Minibinder design against a Ramlibacter GAF domain-containing protein

A leucine near the C-terminus sits at the centre of this site on the target, a GAF domain-containing protein from Ramlibacter. All structures and effects on binding described here are predicted by computation; none is measured experimentally.

Target sequence: MEYGVTSVGRTSTFRDVLVRDGLYAALGFLNNRVDFRFTGVYRFDGAILRNVCLFDREAPGESGGQDAPVSQTYCGITGSGGDVLNVENGQVDPRFPWMQGSAVIAYCGVPVFEPRGDVIGTVCHFDLRPCRIPKAELPTIRTAAGLVWTYCLAADATIC

Starting binder, 63 residues: QSPLVDALELMYEILENKDPKKAKRLKKKFEKLIKEIREEIANGTLDYDKAKEKILKLRDEAN

Co-folded model of the target and the binder:
């Protein structure tokens, strides 16, 4: 069996970028693999969704995103559902009619679990226009979400 | 594998990348805590809050 150490020219993984360059760079890595404008990490703080980190491909290097009421977000739906949420066009999605006025039109997010099982946040791609995640990138964002709590404990106390 | 052990392994990798000499000095502390947590999981005695506290103290040493 070959592992990555023996492969010449192995590209970085999300974890490699996270260890080397931190969360913002790792979100940029995720974003570069999809067509969504934004990739972010959010945490639940009671009724408020807090931005932990945001990558915006149209404004790289700029400060993070904004907080929002959980009830007005797809992240809130992701947290309640406890599994991936994929919305290609929220203006026509019959599942969430109350979201049809949102500026966020496309969303693919996964819950971040703390070890005892509670959903404490999300990792997500989103856009202000319809957008579809490539099927191959669903495992990628799931893996990233699985590392967010461990990264917070290891290096960044703001989400823990 | 336990998310607590995953966090310690990630912490050590970040430290080794940033400050290899400090990583080497603290290596046995990391190994000891990982072993302790694995044993407590295996025998059903893990106290999550105490384990997390120990991890955070080691993070402070690594900074």
């Amino acid at each position: 069996m070959e592992y990555g150490v023996t492969s010449v020219g192995r590209t970085s993984t999300f974890r490699d970028v996270l260890v080397r360059d931190g969360l913002y760079a790792a979100l940029g890595f995720l974003n570069n693999r999809v067509d969504f404008r934004f990739t972010g990490v959010y945490r639940f703080d009671g009724a408020i969704l807090r931005n932990v980190c945001l990558f915006d491909r149209e404004a790289p290097g700029e400060s993070g995103g904004q907080d929002a009421p959980v009830s007005q977000t797809y992240c809130g739906i992701t947290g309640s559902g406890g599994d991936v949420l994929n919305v290609e066009n929220g203006q026509v999605d019959p599942r969430f009619p109350w979201m049809q006025g949102s500026a966020v039109i496309a969303y693919c997010g996964v819950p971040v679990f703390e070890p005892r099982g509670d959903v404490i946040g999300t990792v997500c791609h989103f856009d202000l226009r319809p957008c579809r995640i490539p099927k191959a990138e669903l495992p990628t964002i799931r893996t990233a979400a699985g590392l967010v709590w461990t990264y917070c404990l290891a290096a960044d106390a703001t989400i823990c | 594998q336990s998310p607590l052990v995953d966090a310690l392994e990630l912490m050590y990798e970040i430290l080794e990348n940033k400050d290899p000499k400090k990583a080497k000095r603290l290596k046995k502390k990391f190994e000891k805590l990982i072993k302790e947590i694995r044993e407590e999981i295996a025998n059903g005695t893990l106290d999550y809050d105490k384990a997390k506290e120990k991890i955070l103290k080691l993070r402070d040493e690594a900074n």

That leucine, target Leu153, is surrounded by Ala7 from binder helix 1 and Lys52, Ile55, Leu56 and Arg59 from helix 3. Binder Leu10 and Ile14 cover nearby target Tyr151. At the edges, binder Glu13 and Asp49 form salt bridges with target Arg15 and Arg116, respectively. Each variant alters the binder and is compared with the baseline, the best design so far.

With p.Pro3Thr + p.Ile55Met, predicted binding is weaker. Thr3 still meets target Pro115 and Trp149, and Met55 still meets Leu153. However, binder Ala7 leaves target Thr150 and Leu153, and binder Leu10 leaves Ala154, suggesting a looser helix 1.

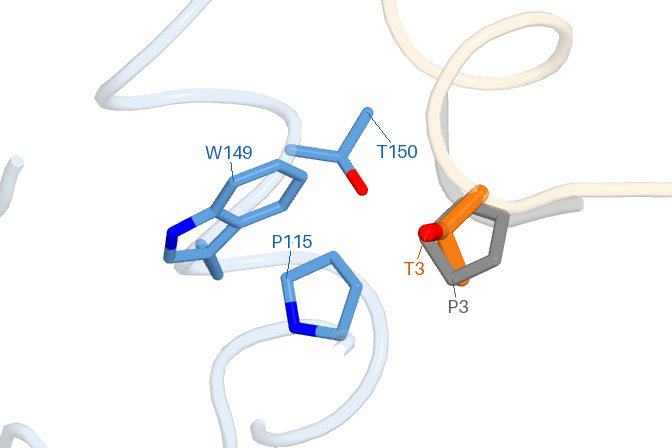
Binder p.Pro3Thr beside target Pro115, Trp149 and Thr150, with the old side chain gray, the new one orange and target residues blue. Each close-up shows one of several predicted models, with close polar atoms joined by dashes; the description keeps to bonds found in a majority of the models.

The pair p.Pro3Phe + p.Lys52Arg gives a predicted loss. Phe3 keeps proline's partners, but Arg52 only grazes target Leu153, against which lysine rests. Poorer cover of this hydrophobic side chain may be the cost.

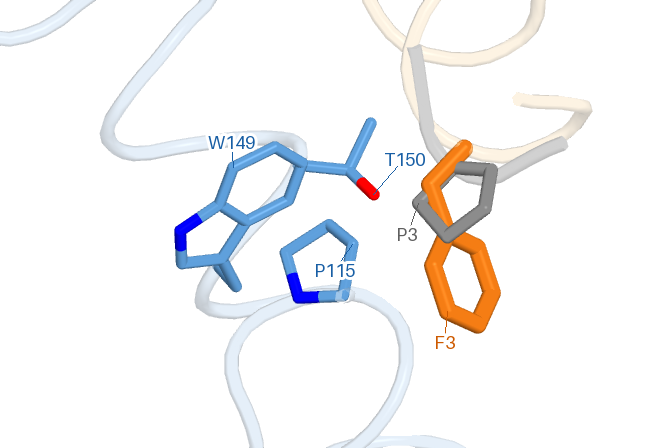
Binder p.Pro3Phe with target Pro115, Trp149 and Thr150.

For p.Pro3Val + p.Glu13Leu, predicted affinity decreases. Val3 preserves proline's contacts, whereas uncharged Leu13 gives up the salt bridge to target Arg15 and most contact with Val19. This edge appears to prefer an acid.

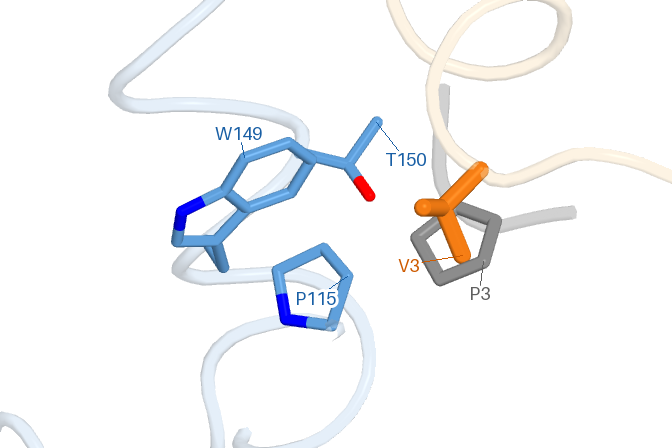
Binder p.Pro3Val with target Pro115, Trp149 and Thr150.

With p.Asn17His + p.Lys52Ile, predicted binding is stronger. His17 lies against target Arg20, which asparagine hardly reaches, and Ile52 adds target Trp149 to lysine's contact with Leu153. Binder Arg59 also gains target Asp156. A branched hydrocarbon plausibly suits the tryptophan and leucine, though neither change is isolated. Both enter the baseline.

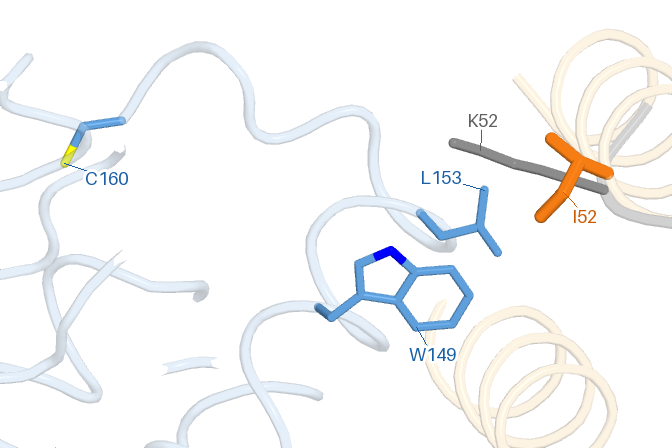
Binder p.Lys52Ile with target Trp149, Leu153 and Cys160.

Combining p.Asp6Thr + p.Leu56Phe brings a large predicted loss. Position 6 remains marginal to target Thr150, and Phe56 stays on Leu153. Binder Arg59 loses its hydrogen bond to target Cys152 and its contact with Asp156, while binder Leu10 leaves Ala154. The larger ring may disturb neighbouring packing.

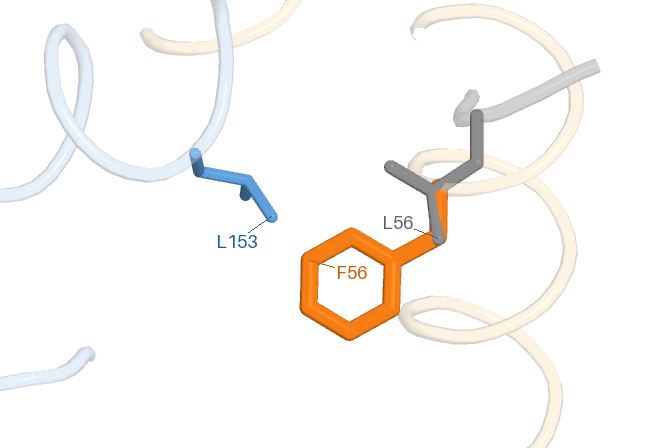
Binder p.Leu56Phe with target Leu153.

The variant p.His17Tyr + p.Ile52Glu is predicted to impair binding. Tyr17 retains target Arg20, but Glu52 largely withdraws from target Trp149 and Leu153. A carboxylate is probably a poor match for that nonpolar surface.

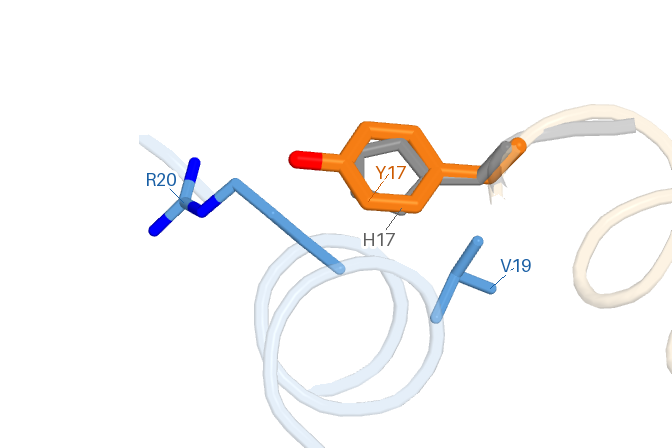
Binder p.His17Tyr with target Val19 and Arg20.

Under p.Leu10Glu + p.Ile14Glu, the modelled interface deteriorates sharply. Position 10 abandons target Thr150, Tyr151 and Ala154, position 14 trades packing against Val19 and Tyr151 for a hydrogen bond to that tyrosine, and the binder shifts. The polar bond apparently cannot replace the hydrophobic cover.

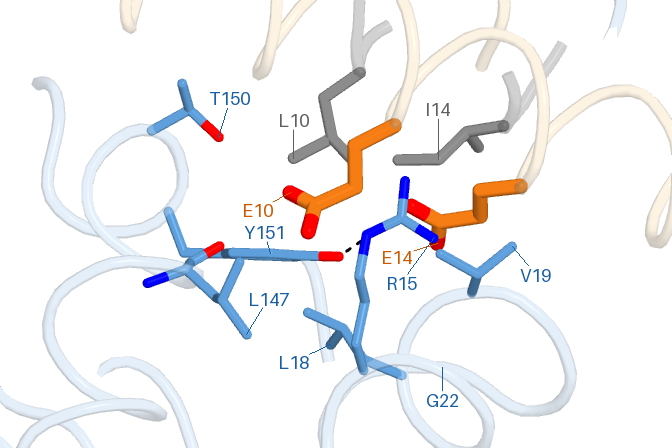
Binder p.Leu10Glu + p.Ile14Glu with target Arg15, Val19, Thr150 and Tyr151.

With p.Pro3Ala + p.Ile14Leu, predicted binding is much weaker. Ala3 keeps target Pro115 and Trp149, Leu14 keeps Val19 and Tyr151, and only binder Arg59's contact with target Asp156 disappears. The contacts do not explain so large an effect.

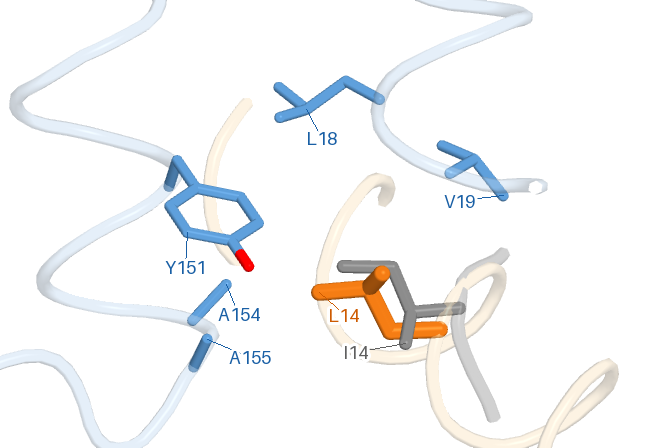
Binder p.Ile14Leu with target Leu18, Val19 and Tyr151.

For p.Ile14Tyr + p.Ile52Phe, predicted affinity decreases steeply. The binder can no longer be placed reliably. Aromatic rings may be too bulky where the isoleucines fit, against target Val19 and Tyr151 at position 14 and Trp149 and Leu153 at position 52.

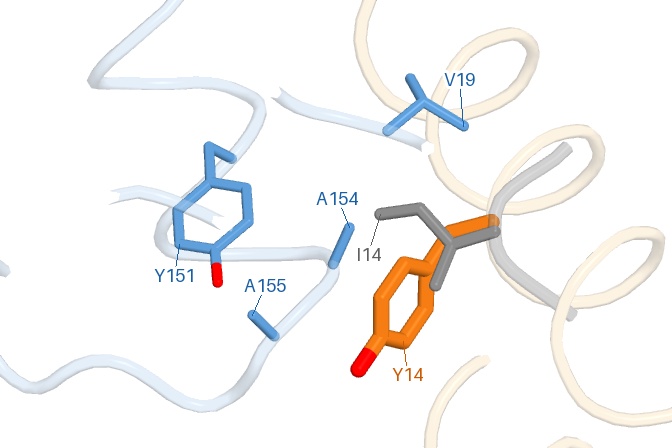
Binder p.Ile14Tyr with target Val19, Tyr151, Ala154 and Ala155.

The pair p.His17Glu + p.Asp49Asn produces a large predicted loss. No dependable binding arrangement emerges, so new contacts are unknown. Neutral Asn49 cannot keep the salt bridge to target Arg116, and Glu17 removes the ring lying against target Arg20; either could matter.

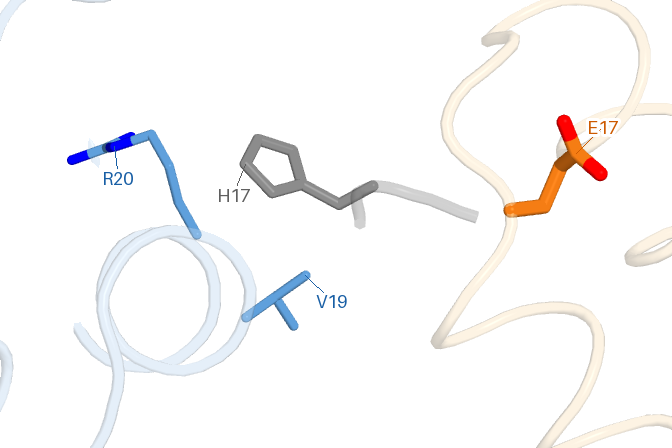
Binder p.His17Glu, overlaid on the earlier pose, with target Val19 and Arg20.

The variant p.Ile14Tyr + p.His17Phe is predicted to impair binding severely. Packing against target Val19, Tyr151 and Arg20 gives way to an uncertain placement. Both variants carrying Tyr14 behave this way, which suggests limited room there, although tyrosine is never tested alone.

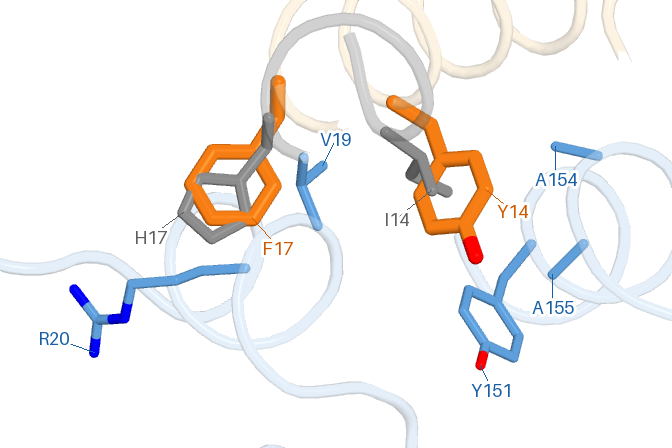
Binder p.Ile14Tyr + p.His17Phe with target Val19, Arg20 and Tyr151.

With p.Ala7Arg + p.His17Tyr, predicted affinity is essentially unchanged, and the baseline stays. Arg7 exchanges target Leu153 for Trp149 and hydrogen-bonds to the Leu147 backbone, while Tyr17 keeps target Arg20. The binder shifts, moving its Leu10 from target Thr150 and Tyr151 to Arg15. Gains and losses seem to cancel.

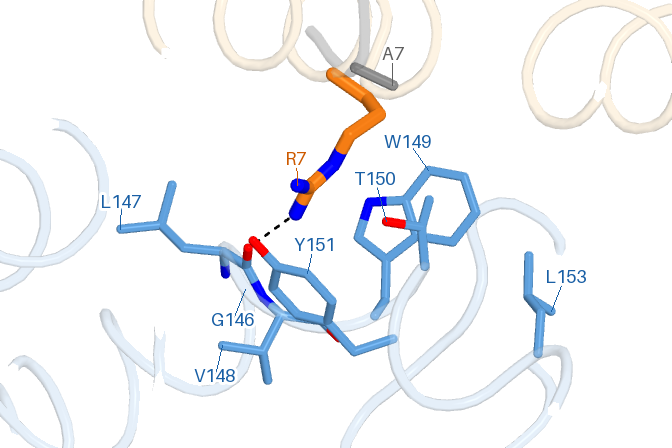
Binder p.Ala7Arg with target Leu147, Trp149, Thr150 and Leu153.

Under p.Ala7Leu + p.Ile52Pro, the modelled interface deteriorates greatly. Both original residues touch target Leu153, but the variant finds no convincing position on the target. Proline lacks the backbone hydrogen that a helix uses for bonding, so distortion of helix 3 is a plausible cause.

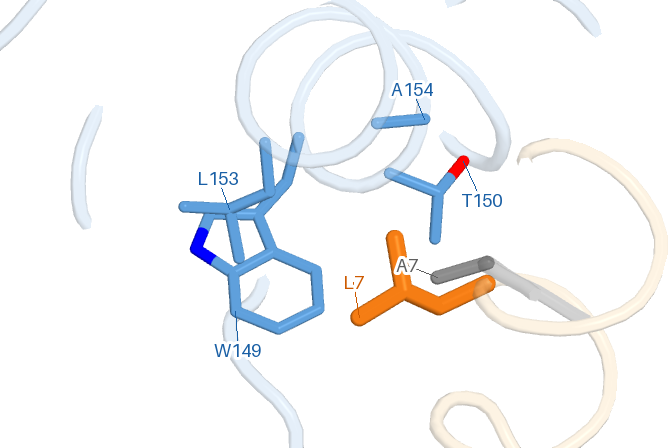
Binder p.Ala7Leu with target Trp149, Thr150, Leu153 and Ala154.

Combining p.Leu10Glu + p.Arg59Tyr makes predicted binding far weaker. The bound geometry is unresolved. Glu10 again puts charge where leucine covers target Tyr151 and Ala154, and Tyr59 removes the arginine that hydrogen-bonds to the backbone of target Cys152 and Leu153. Both may contribute.

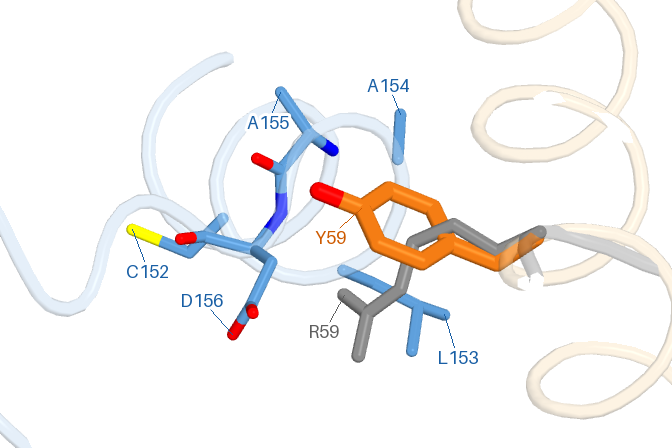
Binder p.Arg59Tyr, overlaid on the earlier pose, with target Cys152 through Asp156.

For p.Tyr48Glu + p.Ile52Thr, the predicted loss is large. Glu48 forms a salt bridge with target Arg116 in place of tyrosine's packing against Pro115 and Arg116. Thr52 loses target Trp149 and scarcely reaches Leu153. The added charge pair seems unable to repay the lost packing.

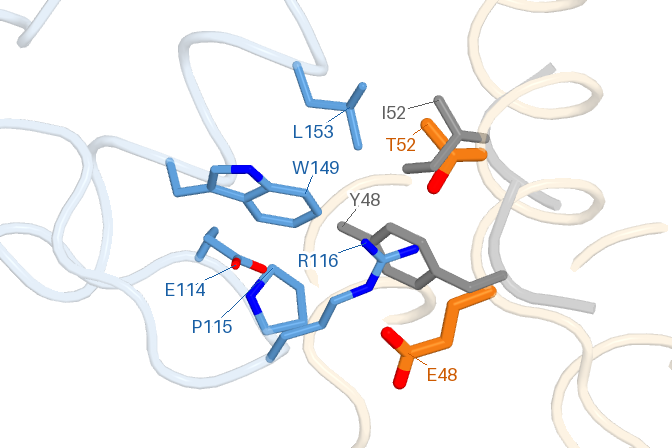
Binder p.Tyr48Glu + p.Ile52Thr with target Pro115, Arg116, Trp149 and Leu153.

The variant p.Ala7Leu + p.Leu56Ile is predicted to improve binding and becomes the baseline. Leu7 keeps target Thr150 and swaps Leu153 for Trp149, while Ile56 stays on Leu153. Along helix 1, Leu4 replaces Pro3 against target Trp149, Leu10 moves from target Thr150 and Tyr151 to Leu147, and Ile14 gains target Leu18. This hydrophobic repacking may underlie the gain. Leu7's acceptance here also points to Pro52 as the earlier problem.

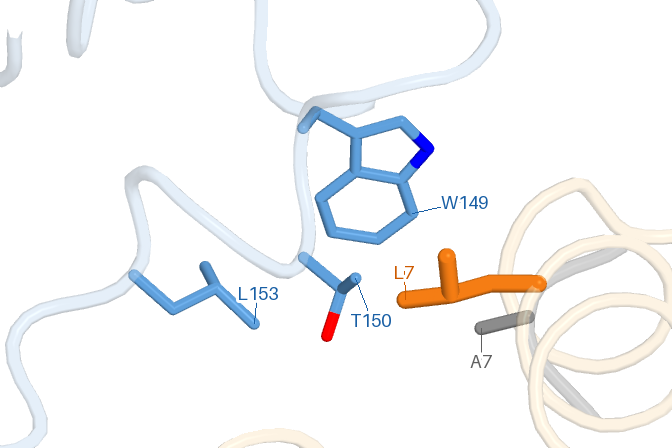
Binder p.Ala7Leu with target Trp149, Thr150 and Leu153.

With p.Leu7Phe + p.His17Arg, predicted affinity decreases markedly. Phe7 retains target Trp149 and Thr150, Arg17 retains Val19 and Arg20, and only binder Leu10's contact with target Leu147 goes. The contacts explain little, though crowding by the ring or repulsion from target Arg20 is possible.

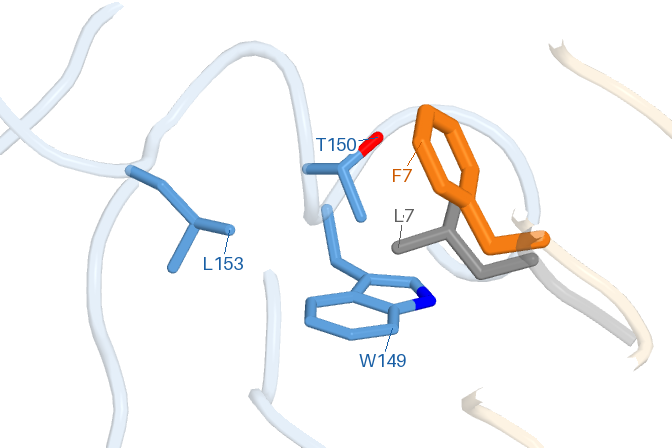
Binder p.Leu7Phe with target Trp149, Thr150 and Leu153.

The pair p.His17Gly + p.Arg59Ala leaves predicted binding much weaker. Gly17 loses target Val19 and Arg20. Ala59 touches target Trp149 but cannot make arginine's hydrogen bonds, which in this baseline reach the Thr150 and Leu153 backbone. The binder shifts and its Ile56 leaves Leu153, suggesting that the removed side chains help position it.

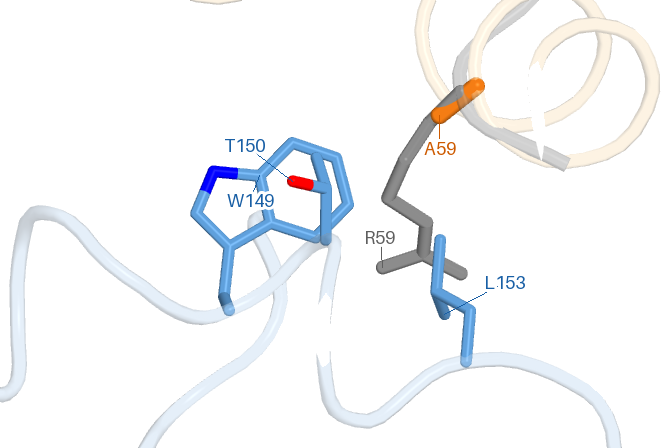
Binder p.Arg59Ala, with the old binder overlaid on the new pose, beside target Trp149, Thr150 and Leu153.

Under p.Leu7Val + p.Leu10Met, the modelled interface improves, and both changes are kept. Val7 adds target Leu153 and Ala154 to Trp149 and Thr150. Met10 keeps target Arg15 and exchanges Leu147 for Thr150, Tyr151 and Ala154. Binder Met11, Ile14 and Arg59 gain target Ala154, Tyr151 and Asp156, respectively, although some peripheral contacts go. Compact valine and flexible methionine may together seat helix 1 more closely against the target helix.

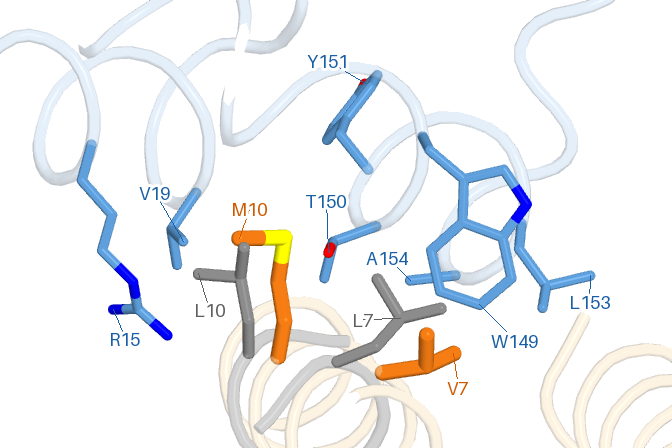
Binder p.Leu7Val + p.Leu10Met with target Arg15, Trp149, Thr150, Tyr151, Leu153 and Ala154.

The best design overall is p.Ala7Val + p.Leu10Met + p.Asn17His + p.Lys52Ile + p.Leu56Ile, with predicted binding far stronger than at the start.

Final sequence: QSPLVDVLEMMYEILEHKDPKKAKRLKKKFEKLIKEIREEIANGTLDYDKAIEKIIKLRDEAN

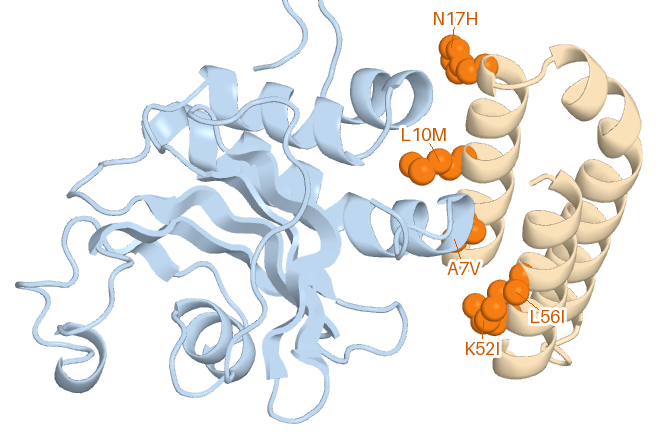
The final complex, with the target pale blue, the binder pale orange and side chains that differ from the start as orange spheres.

The predictions favor hydrophobic cover of the target helix from Trp149 to Ala154. On binder helix 1, that means a modest aliphatic residue such as valine at 7, methionine or leucine at 10, and isoleucine at 14. On helix 3, isoleucines at 55 and 56 cover target Leu153. Isoleucine is also favored at 52, although it is not among the final design's direct contacts.

Around this core, the favored designs keep binder Arg59 for hydrogen bonding to the target backbone, acids at 13 and 49 for target Arg15 and Arg116, and the rings of His17 and Tyr48 against target Arg20 and Arg116. The predictions argue against glutamate at 10 or 14, aromatic bulk at 7, 14, 52 or 56, and polar residues or proline at 52, and no variant replacing Pro3 helps. Because every change is tested with a partner, these single-position preferences remain inferences.